# Fitting a nanobody to a FeeM domain protein

A protein surface that mixes charged and nonpolar groups poses a double problem. A binder must cover the nonpolar patches while finding a partner for each charge it shields from water. The site studied here, a set of helices and loops on an N-acyl amino acid synthase FeeM domain-containing protein from Roseateles, was such a surface.

Target sequence: MNLLGTQSELDEETAAKLHNRLPFRISVATRADMDSVARLRTASYGRHLPELGERLAQAEPADFEAGCEVLVATSKLDGSLLGTLRIHSNVLKPLPLEASVDLSSRYEGSRMAEATRLCIKSSTASSLVRSALFKAFYFYCAEQQIDWMLAVGRRPVDRLYDALLFSDVGEAGRYTPMAHVGNLPHRAMSLATASVEPSWMRAGHALYGFFFLTEHADIDLSGAKSLEDLEQSKRVAVPMAPAAHPHLTLAANNSLNYQFLSVPMPTAAAA

Starting nanobody: DVQLVESGGGLVQPGGSLRLSCAASESLPRFGLMAWYRQGPGEQRELVAVIMPEGRTEYADSVKGRFTISRDNAKNMVYLLMSNLRPEDTAVYYCNRIRFGPWGQGTQVTVSS

Backbone model:
């Protein structure tokens, strides 16, 4: 056996490195990304909800709020935006779904995060981009010590969350009109961050290897702000007046369903 | 970054017990979820057990009922009590906060007659 190992061991190391490469990068959006994020949201929502598509033509206030992060998947080939996801945490204010759903005492005192505004450009890579964005959401939650991952989904997007082993926050299978998505009926669903790795291993989940046996350097969350630092800043700053909450009335996040069905979307050549 | 140090490994006969310890090198502002992983000879690192700050636990099926993860938040310590050890439990054991975080040296557990 040579000092570099056998040819079989070298071949295995090379294959493992090739499996940990993506044709895109996931990162935390900066202000420079937000025009392309808004265009993708408009294209994704505007097919079936023209009024919502028009409202999403510009970045939303939540895209810049402390306690929120926008993730982007960017092609290595041409720099185009392939997908995006916004994460809301509850460290500074309630989650968007809480405007429509009363969470039980089970969640009291927990640090929580809600995924919203999942938009994926139709392509042969759509499924991989979706899986990588959910991997990034999971690792964001693990890194930030989030206790519960939350999402809302209308049919058929709620089946995606079923497949990820999310479960209803309340009554099983109940659809509730959600204020932040135009009062359209959605299931509110959660998954305990600590449960993901062991439950997916037990279930033989198809994404177990992708999430937990492959380290993807192309998923880079270093741009995310520390939720612990934000919480400590909140404790130092004493509010002097009642806060207004207009952002809960502006949020809409339900037209992504068609992107998961892999229906091609004619979009600008900005890809 | 927090450095995690594993200890308590050793050579033990089948059916024996060991208690592993994991110490943080500094106090954490939020001593959050923690996990034990293990890596046997020629194998990939695999999850053994997870514990949440409030005490909820999850286990790999291969160790459920034999291993107990616990924590002491005041001391920033995590433990793995291993009972009824089997030769297939032979591995280097690591603690970590997330799967792909920095890894310590680990602690060797060898189950052999």
């Amino acid at each position: 056996m040579n000092l570099l190992g056998t040819q079989s061991e070298l071949d295995e190391e090379t294959a493992a490195k090739l499996h940990n490469r993506l044709p895109f990068r996931i990162s935390v959006a900066t202000r420079a990304d937000m025009d392309s994020v808004a265009r993708l949201r408009t294209a994704s929502y505007g097919r079936h909800l023209p009024e919502l598509g028009e409202r999403l033509a510009q970045a939303e206030p939540a895209d810049f709020e402390a306690g929120c992060e926008v993730l982007v998947a960017t092609s290595k080939l041409d720099g185009s935006l392939l997908g995006t996801l916004r994460i809301h945490s509850n460290v500074l204010k309630p989650l968007p779904l809480e405007a429509s759903v009363d969470l039980s005492s089970r969640y009291e005192g927990s640090r929580m995060a809600e995924a919203t505004r999942l938009c994926i450009k139709s392509s042969t890579a759509s499924s991989l981009v979706r899986s990588a964005l959910f991997k990034a959401f999971y690792f964001y939650c693990a890194e930030q010590q989030i206790d519960w991952m939350l999402a809302v989904g209308r049919r058929p997007v709620d089946r995606l969350y079923d497949a990820l082993l999310f479960s209803d926050v309340g009554e099983a299978g109940r659809y509730t009109p959600m204020a932040h998505v135009g009062n359209l009926p959605h299931r509110a669903m959660s998954l305990a961050t600590a449960s993901v790795e062991p439950s997916w291993m037990r279930a033989g989940h198809a994404l177990y290897g992708f999430f937990f046996l492959t380290e993807h350097a192309d998923i880079d969350l270093s741009g995310a702000k520390s939720l612990e630092d934000l919480e400590q800043s909140k404790r130092v700053a004493v509010p002097m007046a009642p806060a207004a909450h207009p952002h809960l009335t502006l949020a809409a996040n339900n037209s992504l369903n068609y992107q998961f069905l892999s229906v091609p979307m004619p979009t600008a050549a900005a890809a | 970054d927090v450095q995690l140090v594993e200890s308590g490994g050793g050579l033990v006969q089948p059916g024996g017990s060991l208690r592993l310890s994991c110490a943080a090198s500094e106090s954490l502002p939020r001593f959050g979820l923690m996990a034990w992983y293990r890596q046997g000879p020629g194998e990939q690192r695999e999850l053994v057990a997870v514990i949440m700050p409030e005490g909820r636990t999850e286990y790999a099926d291969s160790v459920k009922g034999r291993f107990t993860i616990s924590r002491d938040n005041a001391k920033n310590m995590v433990y793995l009590l291993m009972s009824n050890l089997r030769p297939e439990d032979t591995a280097v054991y690591y603690c970590n906060r997330i799967r792909f975080g920095p890894w310590g040296q680990g602690t060797q557990v060898t189950v052999s007659s």

All structures and effects on binding were computed, and none was measured. Residues are numbered sequentially along each chain, without an antibody numbering scheme. Every mutation was made in the nanobody, on the best design so far, called the parent.

## 1. E58->H

The E58->H form was predicted to grip the target far less tightly than the starting design. In CDR2, E58 had formed a salt bridge with target R202, hydrogen-bonded to S195 and lain against P198. The variant could not be placed reliably on the target, plausibly because histidine lacks the negative charge that suits R202.

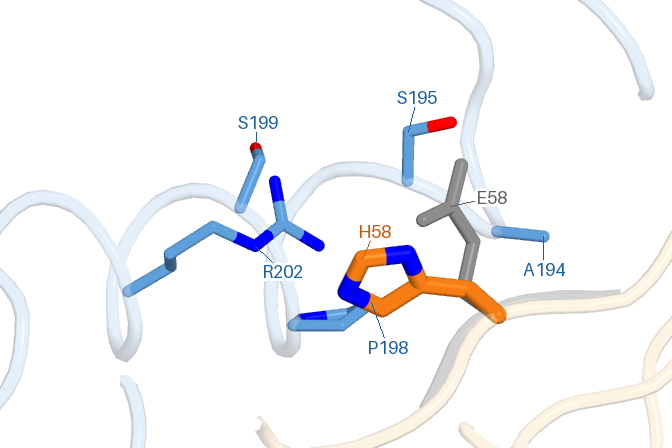
E58->H is laid onto the earlier pose near target S195, P198 and R202, with the old side chain gray, the new one orange and target residues blue. In every panel, a dashed line is a polar contact in that particular model; some don't hold up in repeat predictions, and the text doesn't count them.

## 2. G32->L

Predicted affinity fell sharply with G32->L. The backbone of this CDR1 glycine had hydrogen-bonded to target Q145. Leucine adds bulk and restricts the backbone, but no dependable pose emerged to show whether either mattered. The starting design remained the parent.

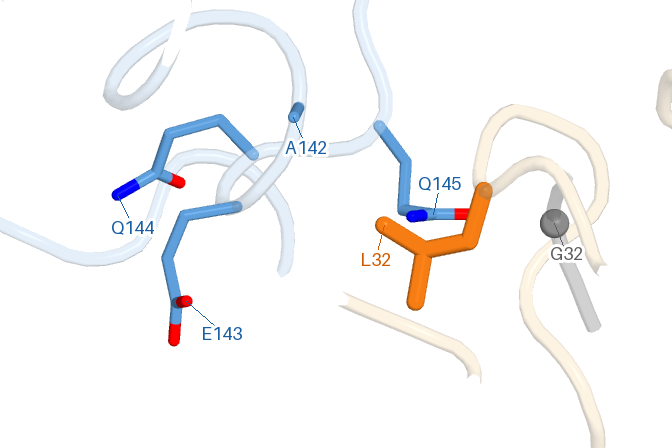
G32->L is laid onto the earlier pose beside target A142, E143 and Q145.

## 3. P53->R

P53->R was estimated to boost binding. The CDR2 proline had only grazed target D147, whereas arginine formed a salt bridge with it, despite lying near the target's positive R111. The nanobody also shifted: its R30 left R111 and paired with target D229, while its P29 lost contact with E228. Better charge pairing probably explained the gain, and this variant became the parent.

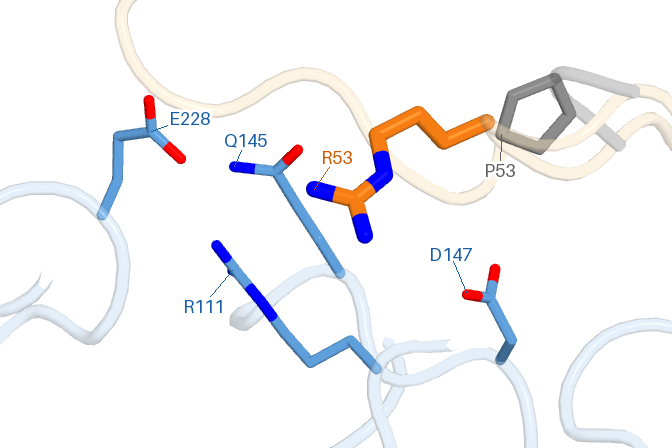
P53->R is shown with target R111, Q145, D147 and E228.

## 4. G101->Y

The computed affinity with G101->Y trailed far behind the parent's. Neither residue made lasting contact with the target from this CDR3 position. The pose moved, however, and nanobody R99 lost its salt bridge to target E197 and its hydrogen bond to the F212 backbone. The R30 pairing with target D229 also broke. Glycine may have permitted a loop shape that tyrosine could not.

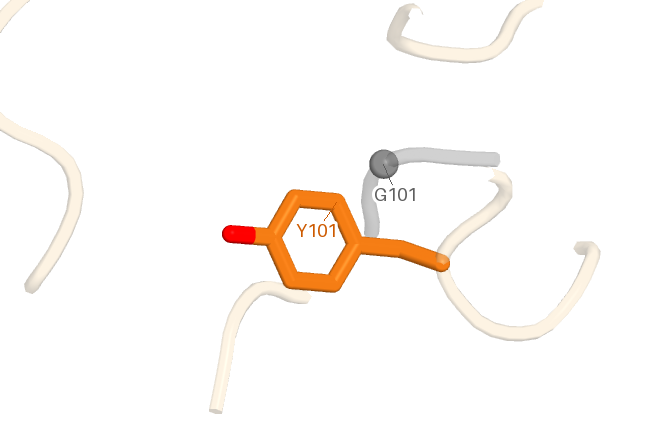
G101->Y is shown with no target residue close enough to be drawn.

## 5. R30->V

The R30->V form performed worse than the parent in the prediction. In a shifted pose, the CDR1 valine rested against target Q145 and hydrogen-bonded to it through the backbone. These contacts apparently did not repay the loss of the arginine's salt bridge to target D229.

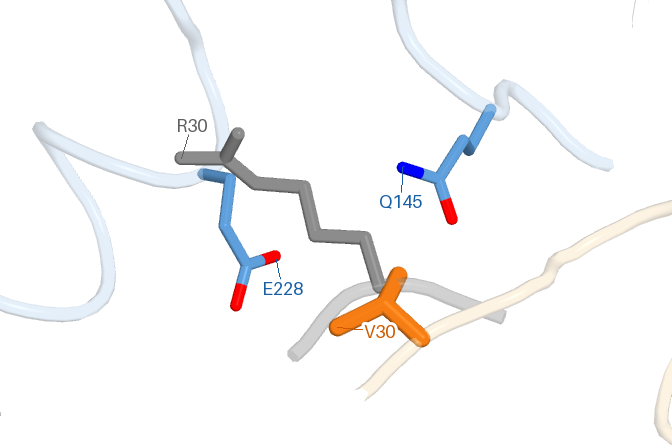
R30->V is shown near target Q145 and E228, with the old binder laid onto the new pose.

## 6. G32->L

G32->L, now made alongside R53, was predicted to bind far better and became the parent. Where glycine had scarcely reached target Q145, leucine made a backbone hydrogen bond to it and nestled against Q145, I146, D147 and T193. As the pose adjusted, nanobody E58 gained a salt bridge with target R202, and L47 and V50 met target M201 and P198, respectively. The R30 bridge to target D229 was lost.

The same mutation had scored very differently in variant 2, whose parent differed only in having P53. The pose adopted with R53 may have made room for leucine, so a mutation's effect can depend on its background.

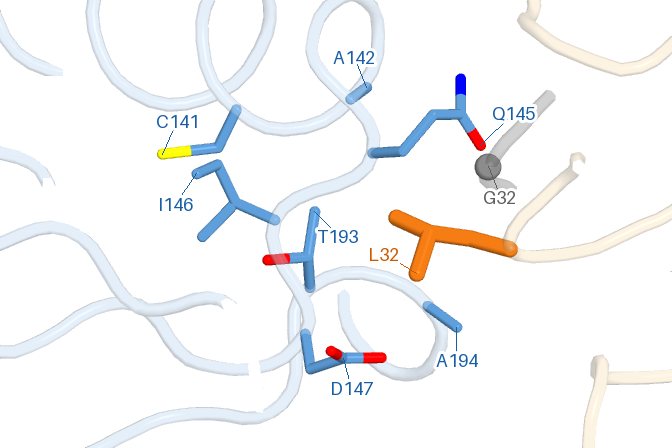
G32->L is shown among target Q145, I146, D147 and T193.

## 7. R97->D

The R97->D form was expected to hold the target much more weakly. R97, in CDR3, had formed a salt bridge with target E143. Aspartate would bring two negative charges together, a likely reason that no reliable pose was found.

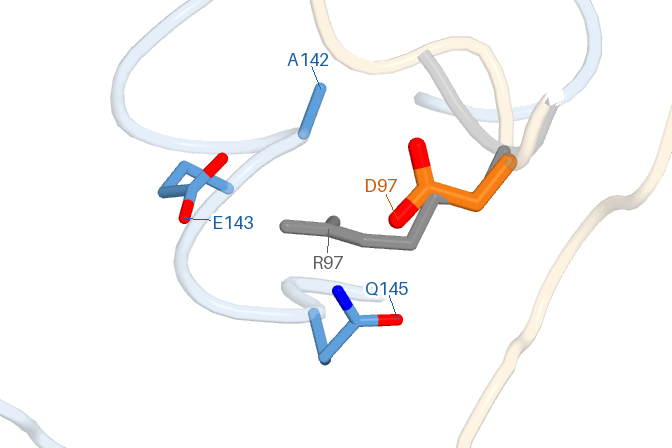
R97->D is laid onto the earlier pose near target A142, E143 and Q145.

## 8. V50->I

Predicted affinity stayed about level with V50->I. Both side chains lay against target P198 from CDR2, suggesting room for one extra carbon but little reward for it. Elsewhere, the backbone of nanobody Y59 gained a hydrogen bond to target R202, while R99 lost one to target Y208. The parent kept valine.

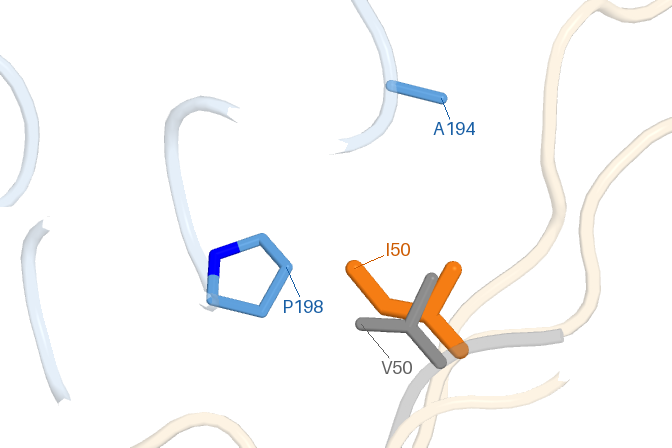
V50->I is shown beside target A194 and P198.

## 9. L33->D

L33->D was estimated to diminish binding greatly. Like leucine, the CDR1 aspartate touched target A194, whose methyl group offers a charge no partner. The pose shifted, and neighboring L32 lost its hydrogen bond to target Q145 and its contacts with I146 and D147. The harm therefore seemed to spread along the loop.

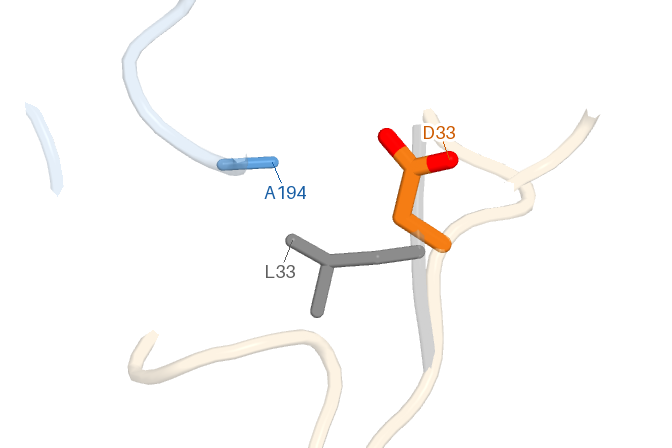
L33->D is shown beside target A194, with the old binder laid onto the new pose.

## 10. L32->N

The modelled affinity with L32->N fell well short of the parent's. Asparagine hydrogen-bonded to target D147 but gave up leucine's close packing and the backbone bond to Q145. Nanobody R56 and R99 also lost hydrogen bonds to target S195 and Y208, respectively. One new polar contact appeared to be a poor exchange.

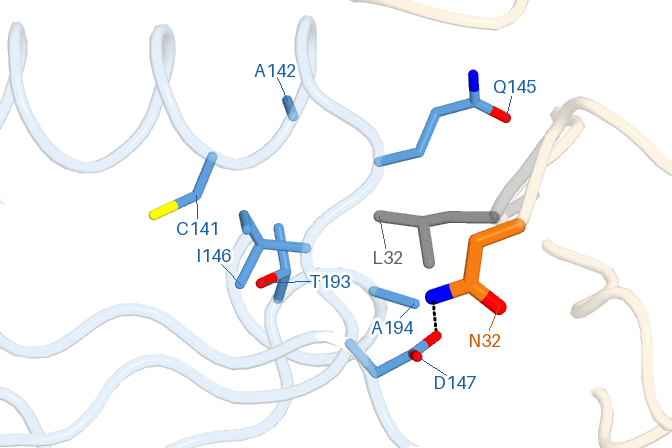
L32->N is shown among target Q145, I146, D147 and T193.

## 11. L33->I

Against the target, the L33->I form was predicted to do worse than the parent. Contact with target A194 persisted, but nanobody I98 lost touch with target F139, and R99 lost its hydrogen bond to Y208. Isoleucine is as nonpolar as leucine but branches nearer the backbone, so shape probably mattered here as well.

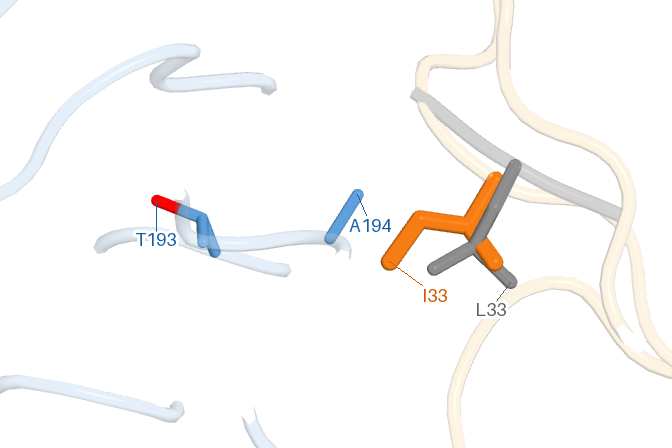
L33->I is shown beside target T193 and A194.

## 12. E58->D

The E58->D variant was set aside, with much weaker predicted binding. Aspartate kept both the salt bridge to target R202 and the contact with P198, so the contacts did not explain the drop. Its shorter reach may have worsened their geometry.

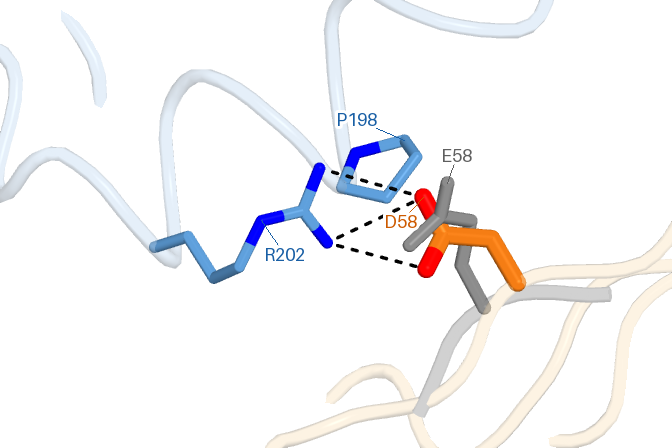
E58->D is shown with target P198 and R202.

## 13. L32->Y

The L32->Y form had a far looser predicted grip. Tyrosine touched target Q145 and hydrogen-bonded to D147, but lost the backbone bond to Q145 and the contacts with I146 and T193. Nanobody E54 came near the like-charged target D147, and E58 traded its R202 salt bridge for a hydrogen bond to S195. The ring was perhaps too large to sit as leucine had.

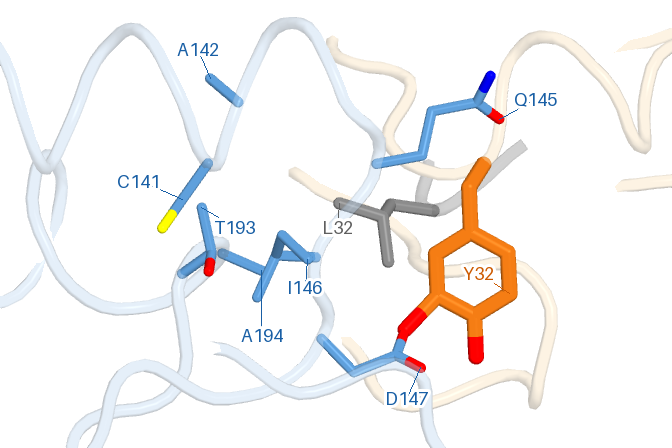
L32->Y is shown among target Q145, I146, D147 and T193.

## 14. R99->W

Computed affinity dropped steeply with R99->W, and the variant had no trustworthy pose. This CDR3 arginine had lain against target E197 and F212, formed a salt bridge with E197, and hydrogen-bonded to Y208 and the F212 backbone. Tryptophan, uncharged and with one side-chain donor, presumably could not sustain that network.

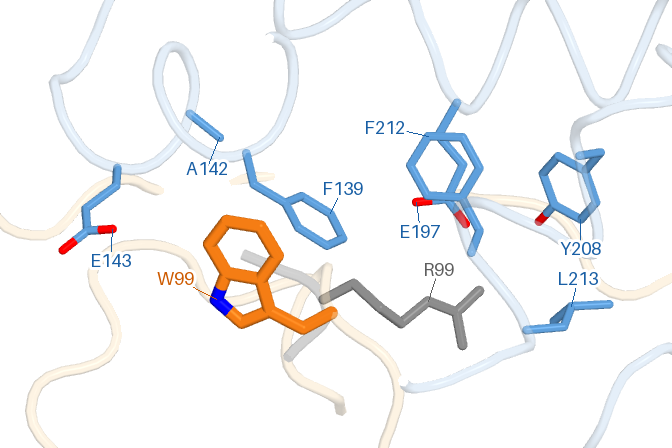
R99->W is shown with target E197, Y208 and F212.

## 15. E58->R

E58->R was estimated to weaken binding severely. Glutamate had touched target P198 and paired with R202, which arginine would be expected to repel. As with histidine at this position, no convincing pose was obtained.

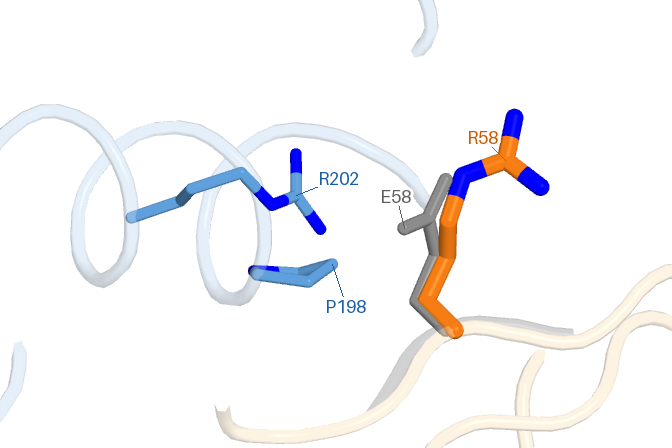
E58->R is laid onto the earlier pose near target P198 and R202.

## 16. L32->T

The predicted affinity with L32->T roughly equalled the parent's, and leucine was retained. Threonine no longer reached target I146 or T193, yet it still lay against Q145 and D147 and kept the backbone hydrogen bond to Q145. Asparagine and tyrosine had both lost that bond, which suggested that preserving it mattered more than the extent of packing.

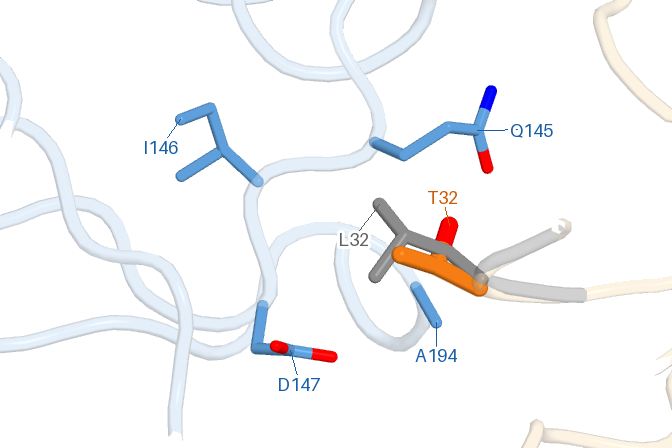
L32->T is shown near target Q145, I146 and D147, with the old binder laid onto the new pose.

## 17. V50->Y

The V50->Y form fared far worse than the parent in the prediction. Valine had rested on target P198, whereas the tyrosine variant could not be positioned with confidence. A space that accepted isoleucine was probably too small for an aromatic ring.

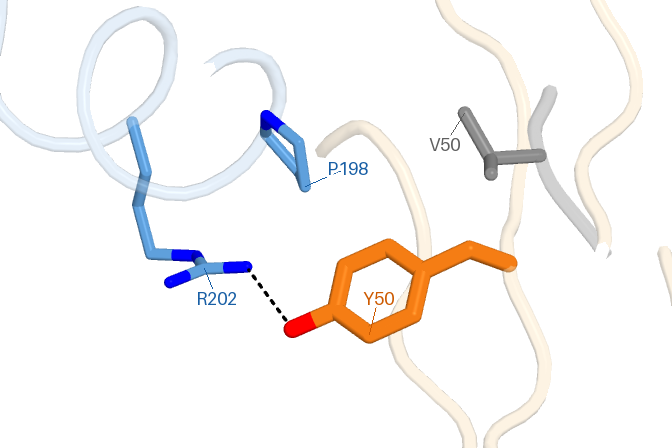
V50->Y is shown near target P198 and R202.

## What the target favored

The best design was variant 6, P53->R/G32->L. It was predicted to bind far better than the starting nanobody, with a confidently modelled interface.

Final sequence: DVQLVESGGGLVQPGGSLRLSCAASESLPRFLLMAWYRQGPGEQRELVAVIMREGRTEYADSVKGRFTISRDNAKNMVYLLMSNLRPEDTAVYYCNRIRFGPWGQGTQVTVSS

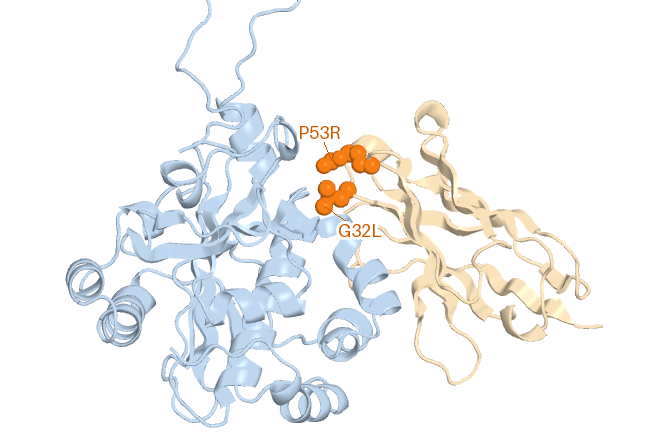
The final complex is shown with the target pale blue, the binder pale orange and the side chains that differ from the start as orange spheres.

The predictions favored matched charges: nanobody arginines at 53, 97 and 99 facing target D147, E143 and E197, respectively, and glutamate at 58 facing target R202. With R53 present, they favored leucine or threonine at 32, both of which kept the backbone hydrogen bond to target Q145. Leucine suited position 33 against target A194, and valine or isoleucine suited position 50 against P198. Nanobody Y37 and L47 near target E197, and I98 and F100 against target F139, also supported the modelled interface, but were never varied.

The predictions disfavored reversing the charge at 58 or 97, shortening E58, and putting aspartate or isoleucine at 33 or asparagine at 32. They also disfavored aromatic rings at 32, 50, 58 and 99, and at 101, where tyrosine disturbed the interface without steadily touching the target.